# Mutating a nanobody against the clostridial anti-sigma F factor antagonist

The target is the anti-sigma F factor antagonist from Clostridia: MALQLEKRDRSLIAFIDGELDHHCAASIRETLDSAYQQAQIKNLILDFSKLTFMDSSGIGVIIGRYKMVQAGKGKMLITGISANVLRLLTLSGIHKIIPIVNNVETALKTV

The starting nanobody, numbered sequentially rather than by an antibody scheme: DVQLQASGGGSVQAGGSLRLSCVASQNNIGNLLLGWYRQVPGSQRERVALIISEYTFYAGSVEGRFTISRDNAKNSIYLQMNNLKPEDSAVYYCRAFNVGDYWGQGTQVTVSS

Backbone model:
Amino acid sequence: MALQLEKRDRSLIAFIDGELDHHCAASIRETLDSAYQQAQIKNLILDFSKLTFMDSSGIGVIIGRYKMVQAGKGKMLITGISANVLRLLTLSGIHKIIPIVNNVETALKTV
Amino acid sequence: DVQLQASGGGSVQAGGSLRLSCVASQNNIGNLLLGWYRQVPGSQRERVALIISEYTFYAGSVEGRFTISRDNAKNSIYLQMNNLKPEDSAVYYCRAFNVGDYWGQGTQVTVSS
């Protein structure tokens, strides 16, 4: 599992490569929170184009970051989703509260 | 492969309480998405409650009255149902999903006036 961060304007973009599960959820959460708390950051974009697996801990990271971004009145989006991950987000209801778009460039135009 | 065994249903007067239990055959259920659903004859199963990591979600019709919980040591999921109404009468199913999608066999809840 690898996490790459980029900052574009007021958006933090997180590229997650590999598995987002109970083994790495705490580390991912801490890294995202630290980077998001930097001045001028308002929005969060999670890119899942290289994400291969996610469990309930991973969805917990998503929900917690949604609450954080909402508290700051920012926007949160998910990009690059696979069919398997989309199924989990759909069954959990996350798709109703966090927009899912095709790629990072589309997400940046939406924020 | 996860096998789920639901229990705790029964008949109760309106205003009463019931506690549903669901035992999973798999350890480490904390990594699964877990929920309770219900179905009346002729309708689709409807989501009642979900527990995902440390977060819980409820249908509007049961919020404040029902509580979903889990006990990882017992591989069990619970639904505490308080202030039951006749409209809560249904077969209740527990569900676990992640890679697979698994349902319990259901337990009947009947609430009389």

All structures and outcomes here are computed predictions, and none has been confirmed by experiment.

## Trial 1: N31S

N31S leaves predicted binding basically where it was. In the binder's CDR1, N31 rests against target H22 and hydrogen-bonds to it. Serine gives up both contacts but keeps the backbone-mediated hydrogen bonds with target S56, which suggests that the asparagine side chain contributes little. The starting design remains the baseline.

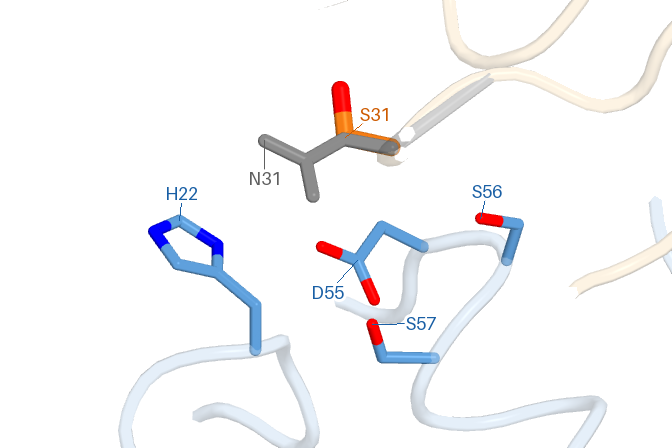
N31S near target H22, D55, S56 and S57, with the old side chain gray, the new one orange and the target's residues blue. In every panel, a dashed line is a polar contact in that particular model; a bond that most other predictions lack is treated as absent in the text.

## Trial 2: Y55K

The Y55K form of the binder is predicted to grip the target far less tightly. Y55, in CDR2, lies across G60, I63 and K67 of a target helix, whereas the lysine variant has no reliable bound pose. Glycine leaves an open patch that probably suits a flat ring, and lysine would also bring a positive charge near target K67. Y55 stays.

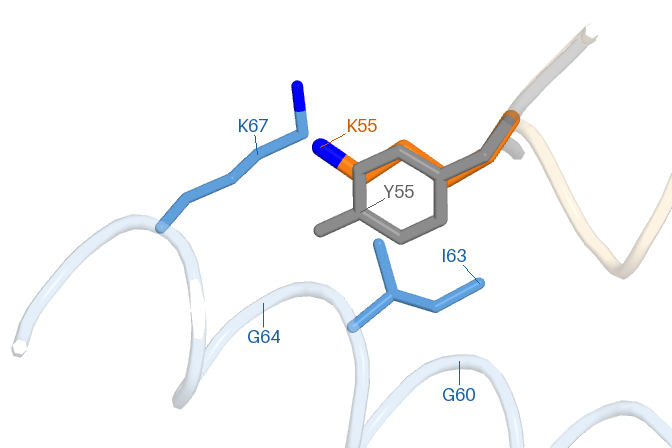
Y55K laid onto the baseline's pose, with target G60, I63, G64 and K67.

## Trial 3: Y55M

The thing to know about Y55M is that it greatly weakens the modelled interaction. Methionine is uncharged, yet this variant cannot be placed with confidence either. Repulsion alone therefore cannot explain both results, and losing the ring over target G60 and I63 is the likelier common cause. The baseline is unchanged.

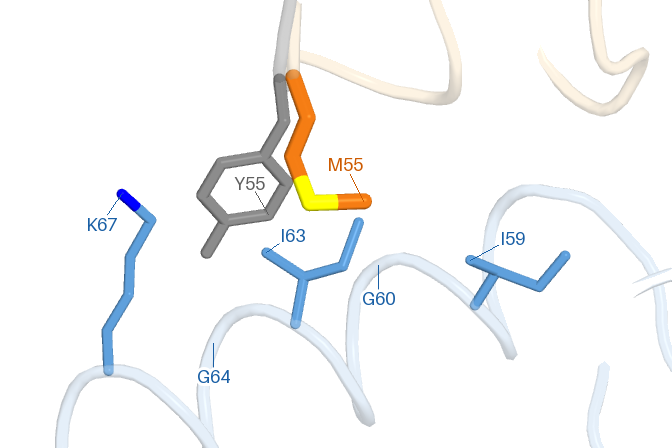
Y55M laid onto the baseline's pose, with target I59, G60, I63, G64 and K67.

## Trial 4: S53L

Set against the baseline, S53L is predicted to be far worse. S53 in CDR2 only grazes target S56, S57 and G60, and with leucine no dependable complex emerges. Light contact need not mean spare room: a larger side chain may crowd the target helix. Serine is retained.

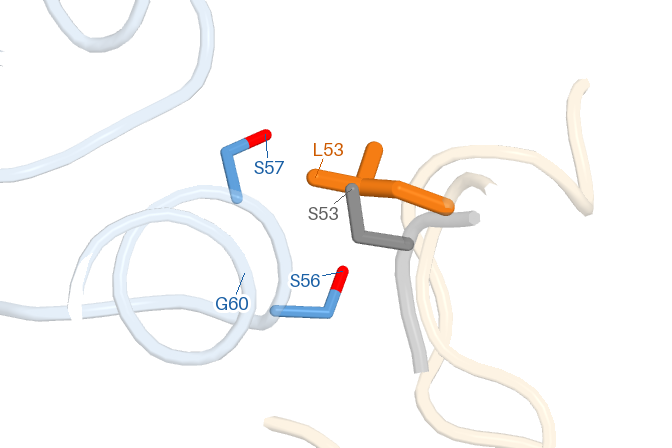
S53L beside target S56, S57 and G60.

## Trial 5: L33Y

The binder with L33Y is a far weaker predicted hit than the baseline. L33 in CDR1 sits against target S56 and I59. Tyrosine leaves the binding arrangement uncertain, perhaps because its long, rigid side chain and polar tip do not fit the space that leucine fills. The mutation is discarded.

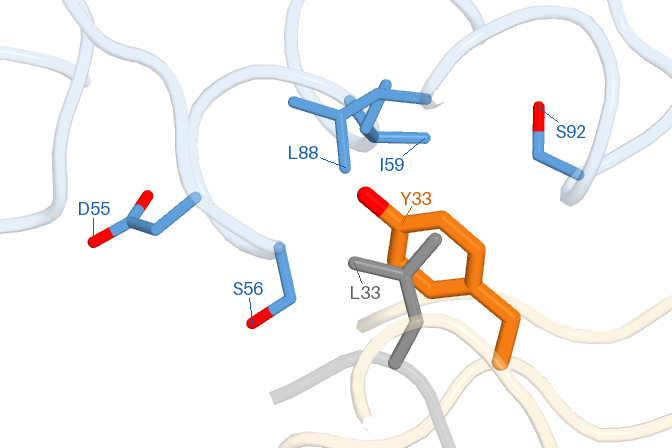
L33Y among target D55, S56, I59, L88 and S92.

## Trial 6: S53I

In essence, S53I pushes predicted binding sharply downward. Like leucine, isoleucine replaces a glancing contact with target S56, S57 and G60 and yields no trustworthy pose. Two differently branched hydrophobic residues fare alike, so the position probably needs something small or polar. S53 stays.

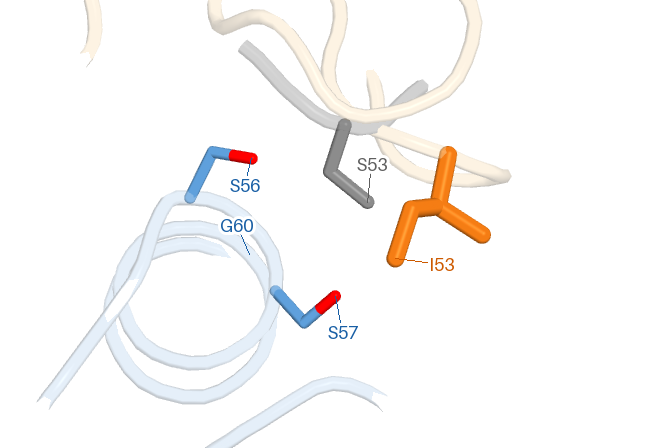
S53I beside target S56, S57 and G60.

## Trial 7: G30Q

The G30Q form is expected to hold the target about as tightly as the baseline does. This CDR1 residue hydrogen-bonds to target S56 through its backbone, and glutamine preserves that bond without adding a contact. The side chain appears to matter little, and the mutation is not carried forward.

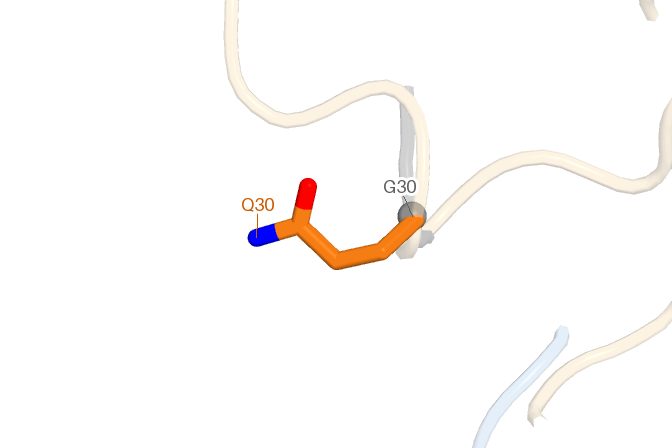
G30Q, with no target residue close enough to be drawn.

## Trial 8: F57I

The main point about F57I is that it weakens the predicted interaction. F57 in CDR2 leans on target I63, while the isoleucine variant has no well-defined placement. Both residues are hydrophobic, so the reach or flat face of the ring may be what counts. The baseline keeps F57.

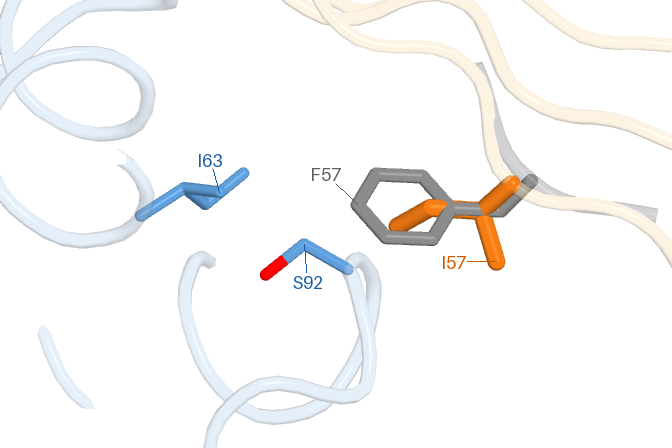
F57I near target I63 and S92.

## Trial 9: R95K

Compared with the baseline, R95K is computed to be far worse. R95 in CDR3 lies against target L91, and lysine gives no convincing bound structure despite keeping the charge. Arginine's length and flat guanidinium group may support that contact or the loop's shape, but the contacts do not settle which. R95 is kept.

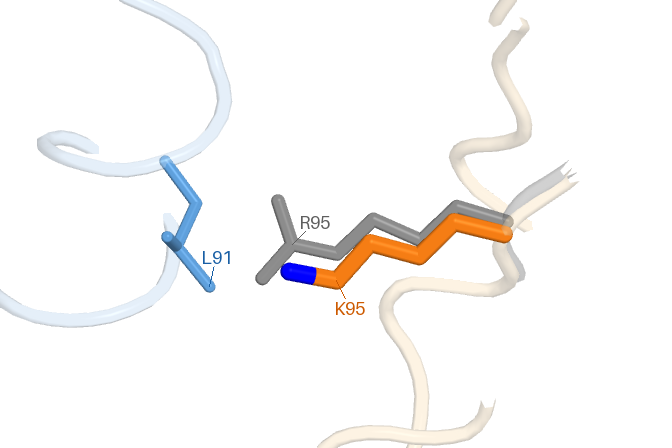
R95K laid onto the baseline's pose, with target L91.

## Trial 10: V99R

With V99R, the binder is a weaker predicted hit than the baseline. V99 in CDR3 touches target F53, and arginine keeps this contact while adding a salt bridge to target E19. Elsewhere, binder F97 gains contact with target R87, but binder L33 loses target S56 and I59. The lost packing may outweigh the new charge pair, and the mutation is dropped.

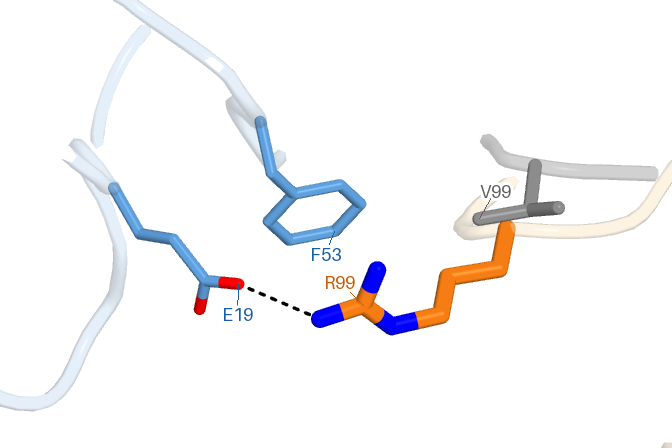
V99R with target E19 and F53.

## Trial 11: N31H

Put simply, N31H pushes predicted binding upward. Histidine loses asparagine's hydrogen bond to target H22 but still rests against that residue, and the backbone-mediated bonds with target S56 persist. Binder N98 also gains contact with target F53.

Binder R47 is no longer near the like charge of target K96, although that also happens with N31S, without benefit. Ring-to-ring packing and the added N98 contact are therefore more plausible explanations. The N31H design becomes the baseline.

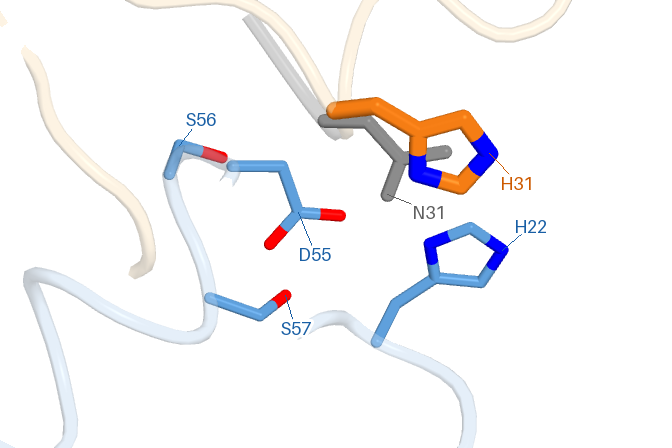
N31H near target H22, D55, S56 and S57.

## Trial 12: I52M

The I52M form is modelled as gripping far less tightly than the new baseline. I52 in CDR2 nestles against target S56, I59 and S92, bridging two helices. With methionine the pose becomes unreliable, suggesting that a flexible chain cannot stand in for this compact, branched one. I52 stays.

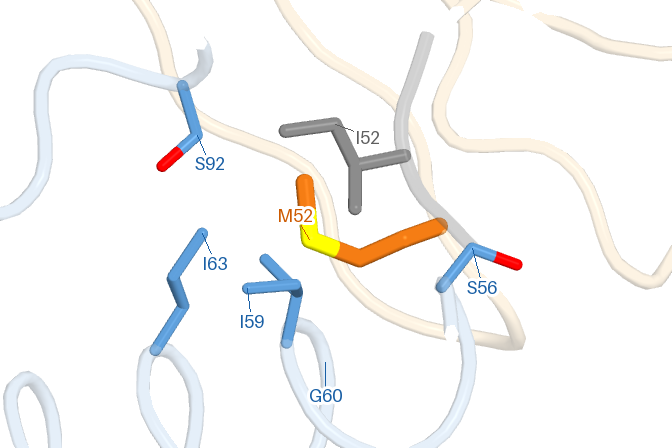
I52M among target S56, I59, G60, I63 and S92.

## Trial 13: F97L

What matters about F97L is that it greatly weakens the computed interaction. F97 in CDR3 presses on target L91, and the leucine variant cannot be positioned reliably. The smaller residue probably covers less of this hydrophobic helix surface. The baseline retains F97.

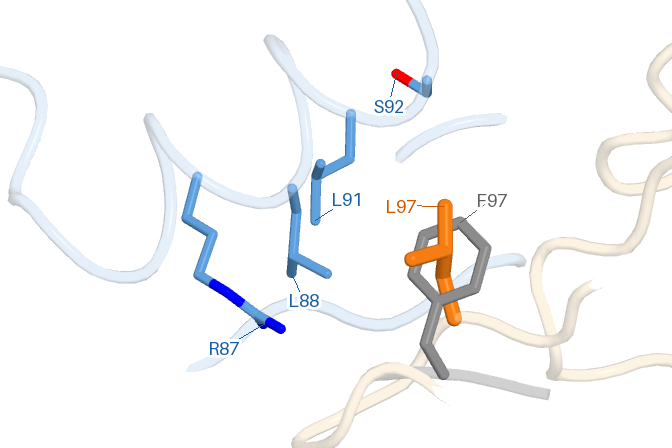
F97L near target R87, L88, L91 and S92.

## Trial 14: Y55H

Relative to the baseline, Y55H is predicted to be worse. Histidine still lies on target G60 and I63 and adds a hydrogen bond to the G60 backbone, but it loses tyrosine's contact with target K67. The setback is milder than those of lysine and methionine on the earlier baseline, consistent with a smaller ring doing part of the job. Y55 is retained.

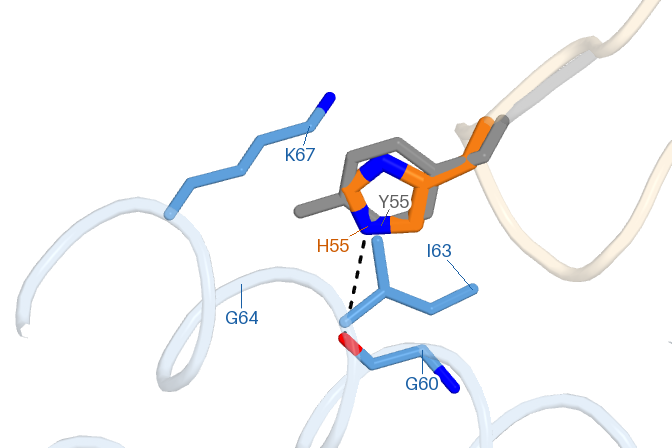
Y55H with target G60, I63, G64 and K67.

## Trial 15: V99F

The binder with V99F is a stronger predicted hit than the baseline. Where valine reaches only target F53, phenylalanine spans T52 and F53 in a target loop and N84 and L88 in a neighbouring helix. Arginine is also large but does not help here, so the gain likely comes from a hydrophobic ring filling this space. V99F joins N31H in the baseline.

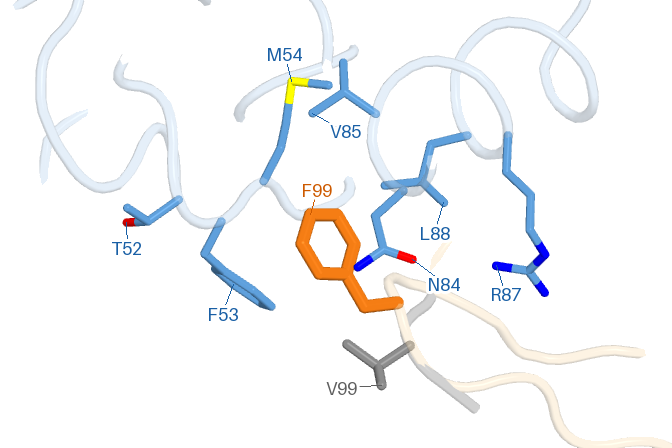
V99F among target T52, F53, M54, N84, V85, R87 and L88.

## Trial 16: L32F

Basically, L32F moves predicted binding upward. L32 in CDR1 only brushes target S56, whereas F32 hydrogen-bonds to it through the backbone. Binder S53 gains a similar bond, while binder H31 loses one of its bonds to S56 and binder I52 no longer rests on that residue. The new ring itself has no clear target contact, so it may act by adjusting the loops. L32F is carried forward.

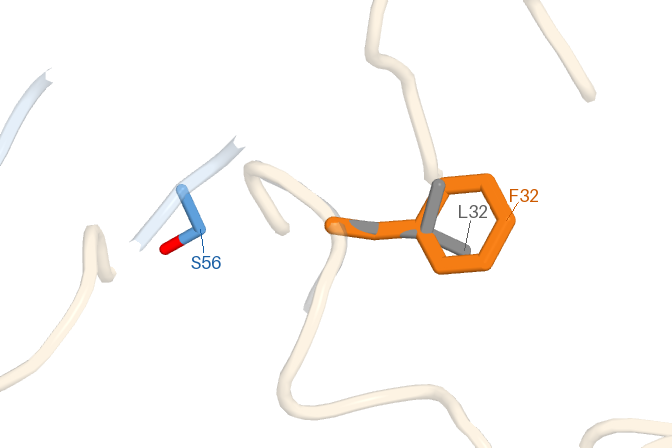
L32F beside target S56.

## Trial 17: I52F

The I52F form is predicted to grip the target far less tightly. Phenylalanine keeps the contact with target I59 but trades target S92 for I63. Binder S53 loses its backbone hydrogen bond to target S56, while binder G30 gains one. Together with I52M, this suggests a site fitted to isoleucine's shape, and the mutation is rejected.

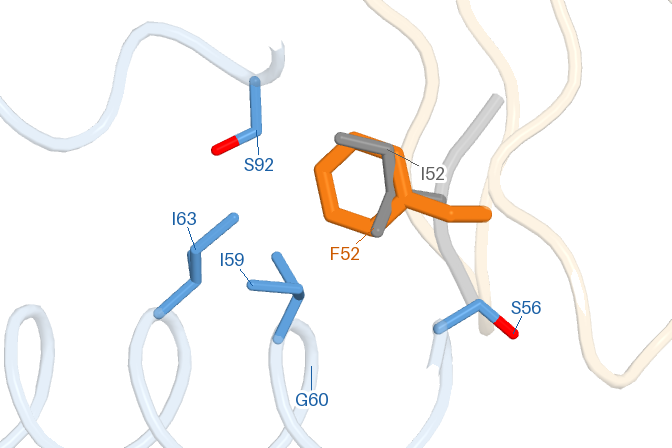
I52F among target S56, I59, G60, I63 and S92.

## What this target wants from a binder

The best design is N31H+L32F+V99F, which has a confidently modelled interface and is predicted to bind far better than the start: DVQLQASGGGSVQAGGSLRLSCVASQNNIGHFLLGWYRQVPGSQRERVALIISEYTFYAGSVEGRFTISRDNAKNSIYLQMNNLKPEDSAVYYCRAFNFGDYWGQGTQVTVSS

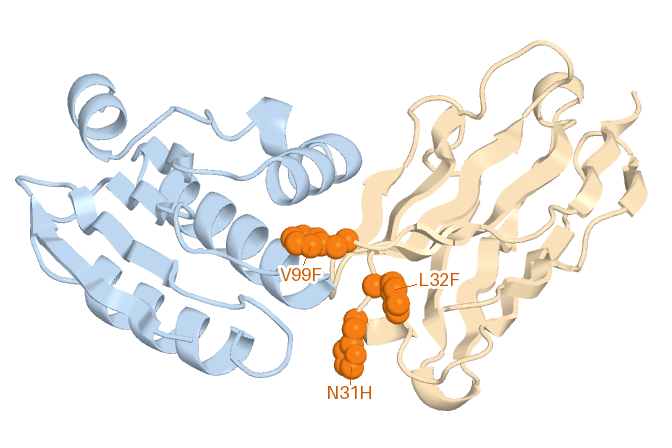
The whole final complex, with the target pale blue, the binder pale orange and the side chains of N31H+L32F+V99F as orange spheres.

The predictions favor aromatic rings along the target's helices. Binder Y55 covers target G60, I63 and K67, binder F57 meets target I63, and binder F97 lies on target L88 and L91. Binder F99 bridges target T52 and F53 to N84, V85 and L88. Nearby, arginine is preferred to lysine at binder position 95, and binder N98 and D101, both untested, form a backbone hydrogen bond and a salt bridge, respectively, with target R87.

Around target S56, the predictions favor backbone hydrogen bonds from binder H31, F32 and S53, with the H31 ring against target H22. Compact aliphatic residues at binder positions 33 and 52 suit target I59.

They disfavor bulkier or longer side chains at binder positions 33, 52 and 53, removing the rings at 55, 57 and 97, and shrinking the ring at 55. An extra polar bond, as with V99R or Y55H, is not expected to pay for lost packing.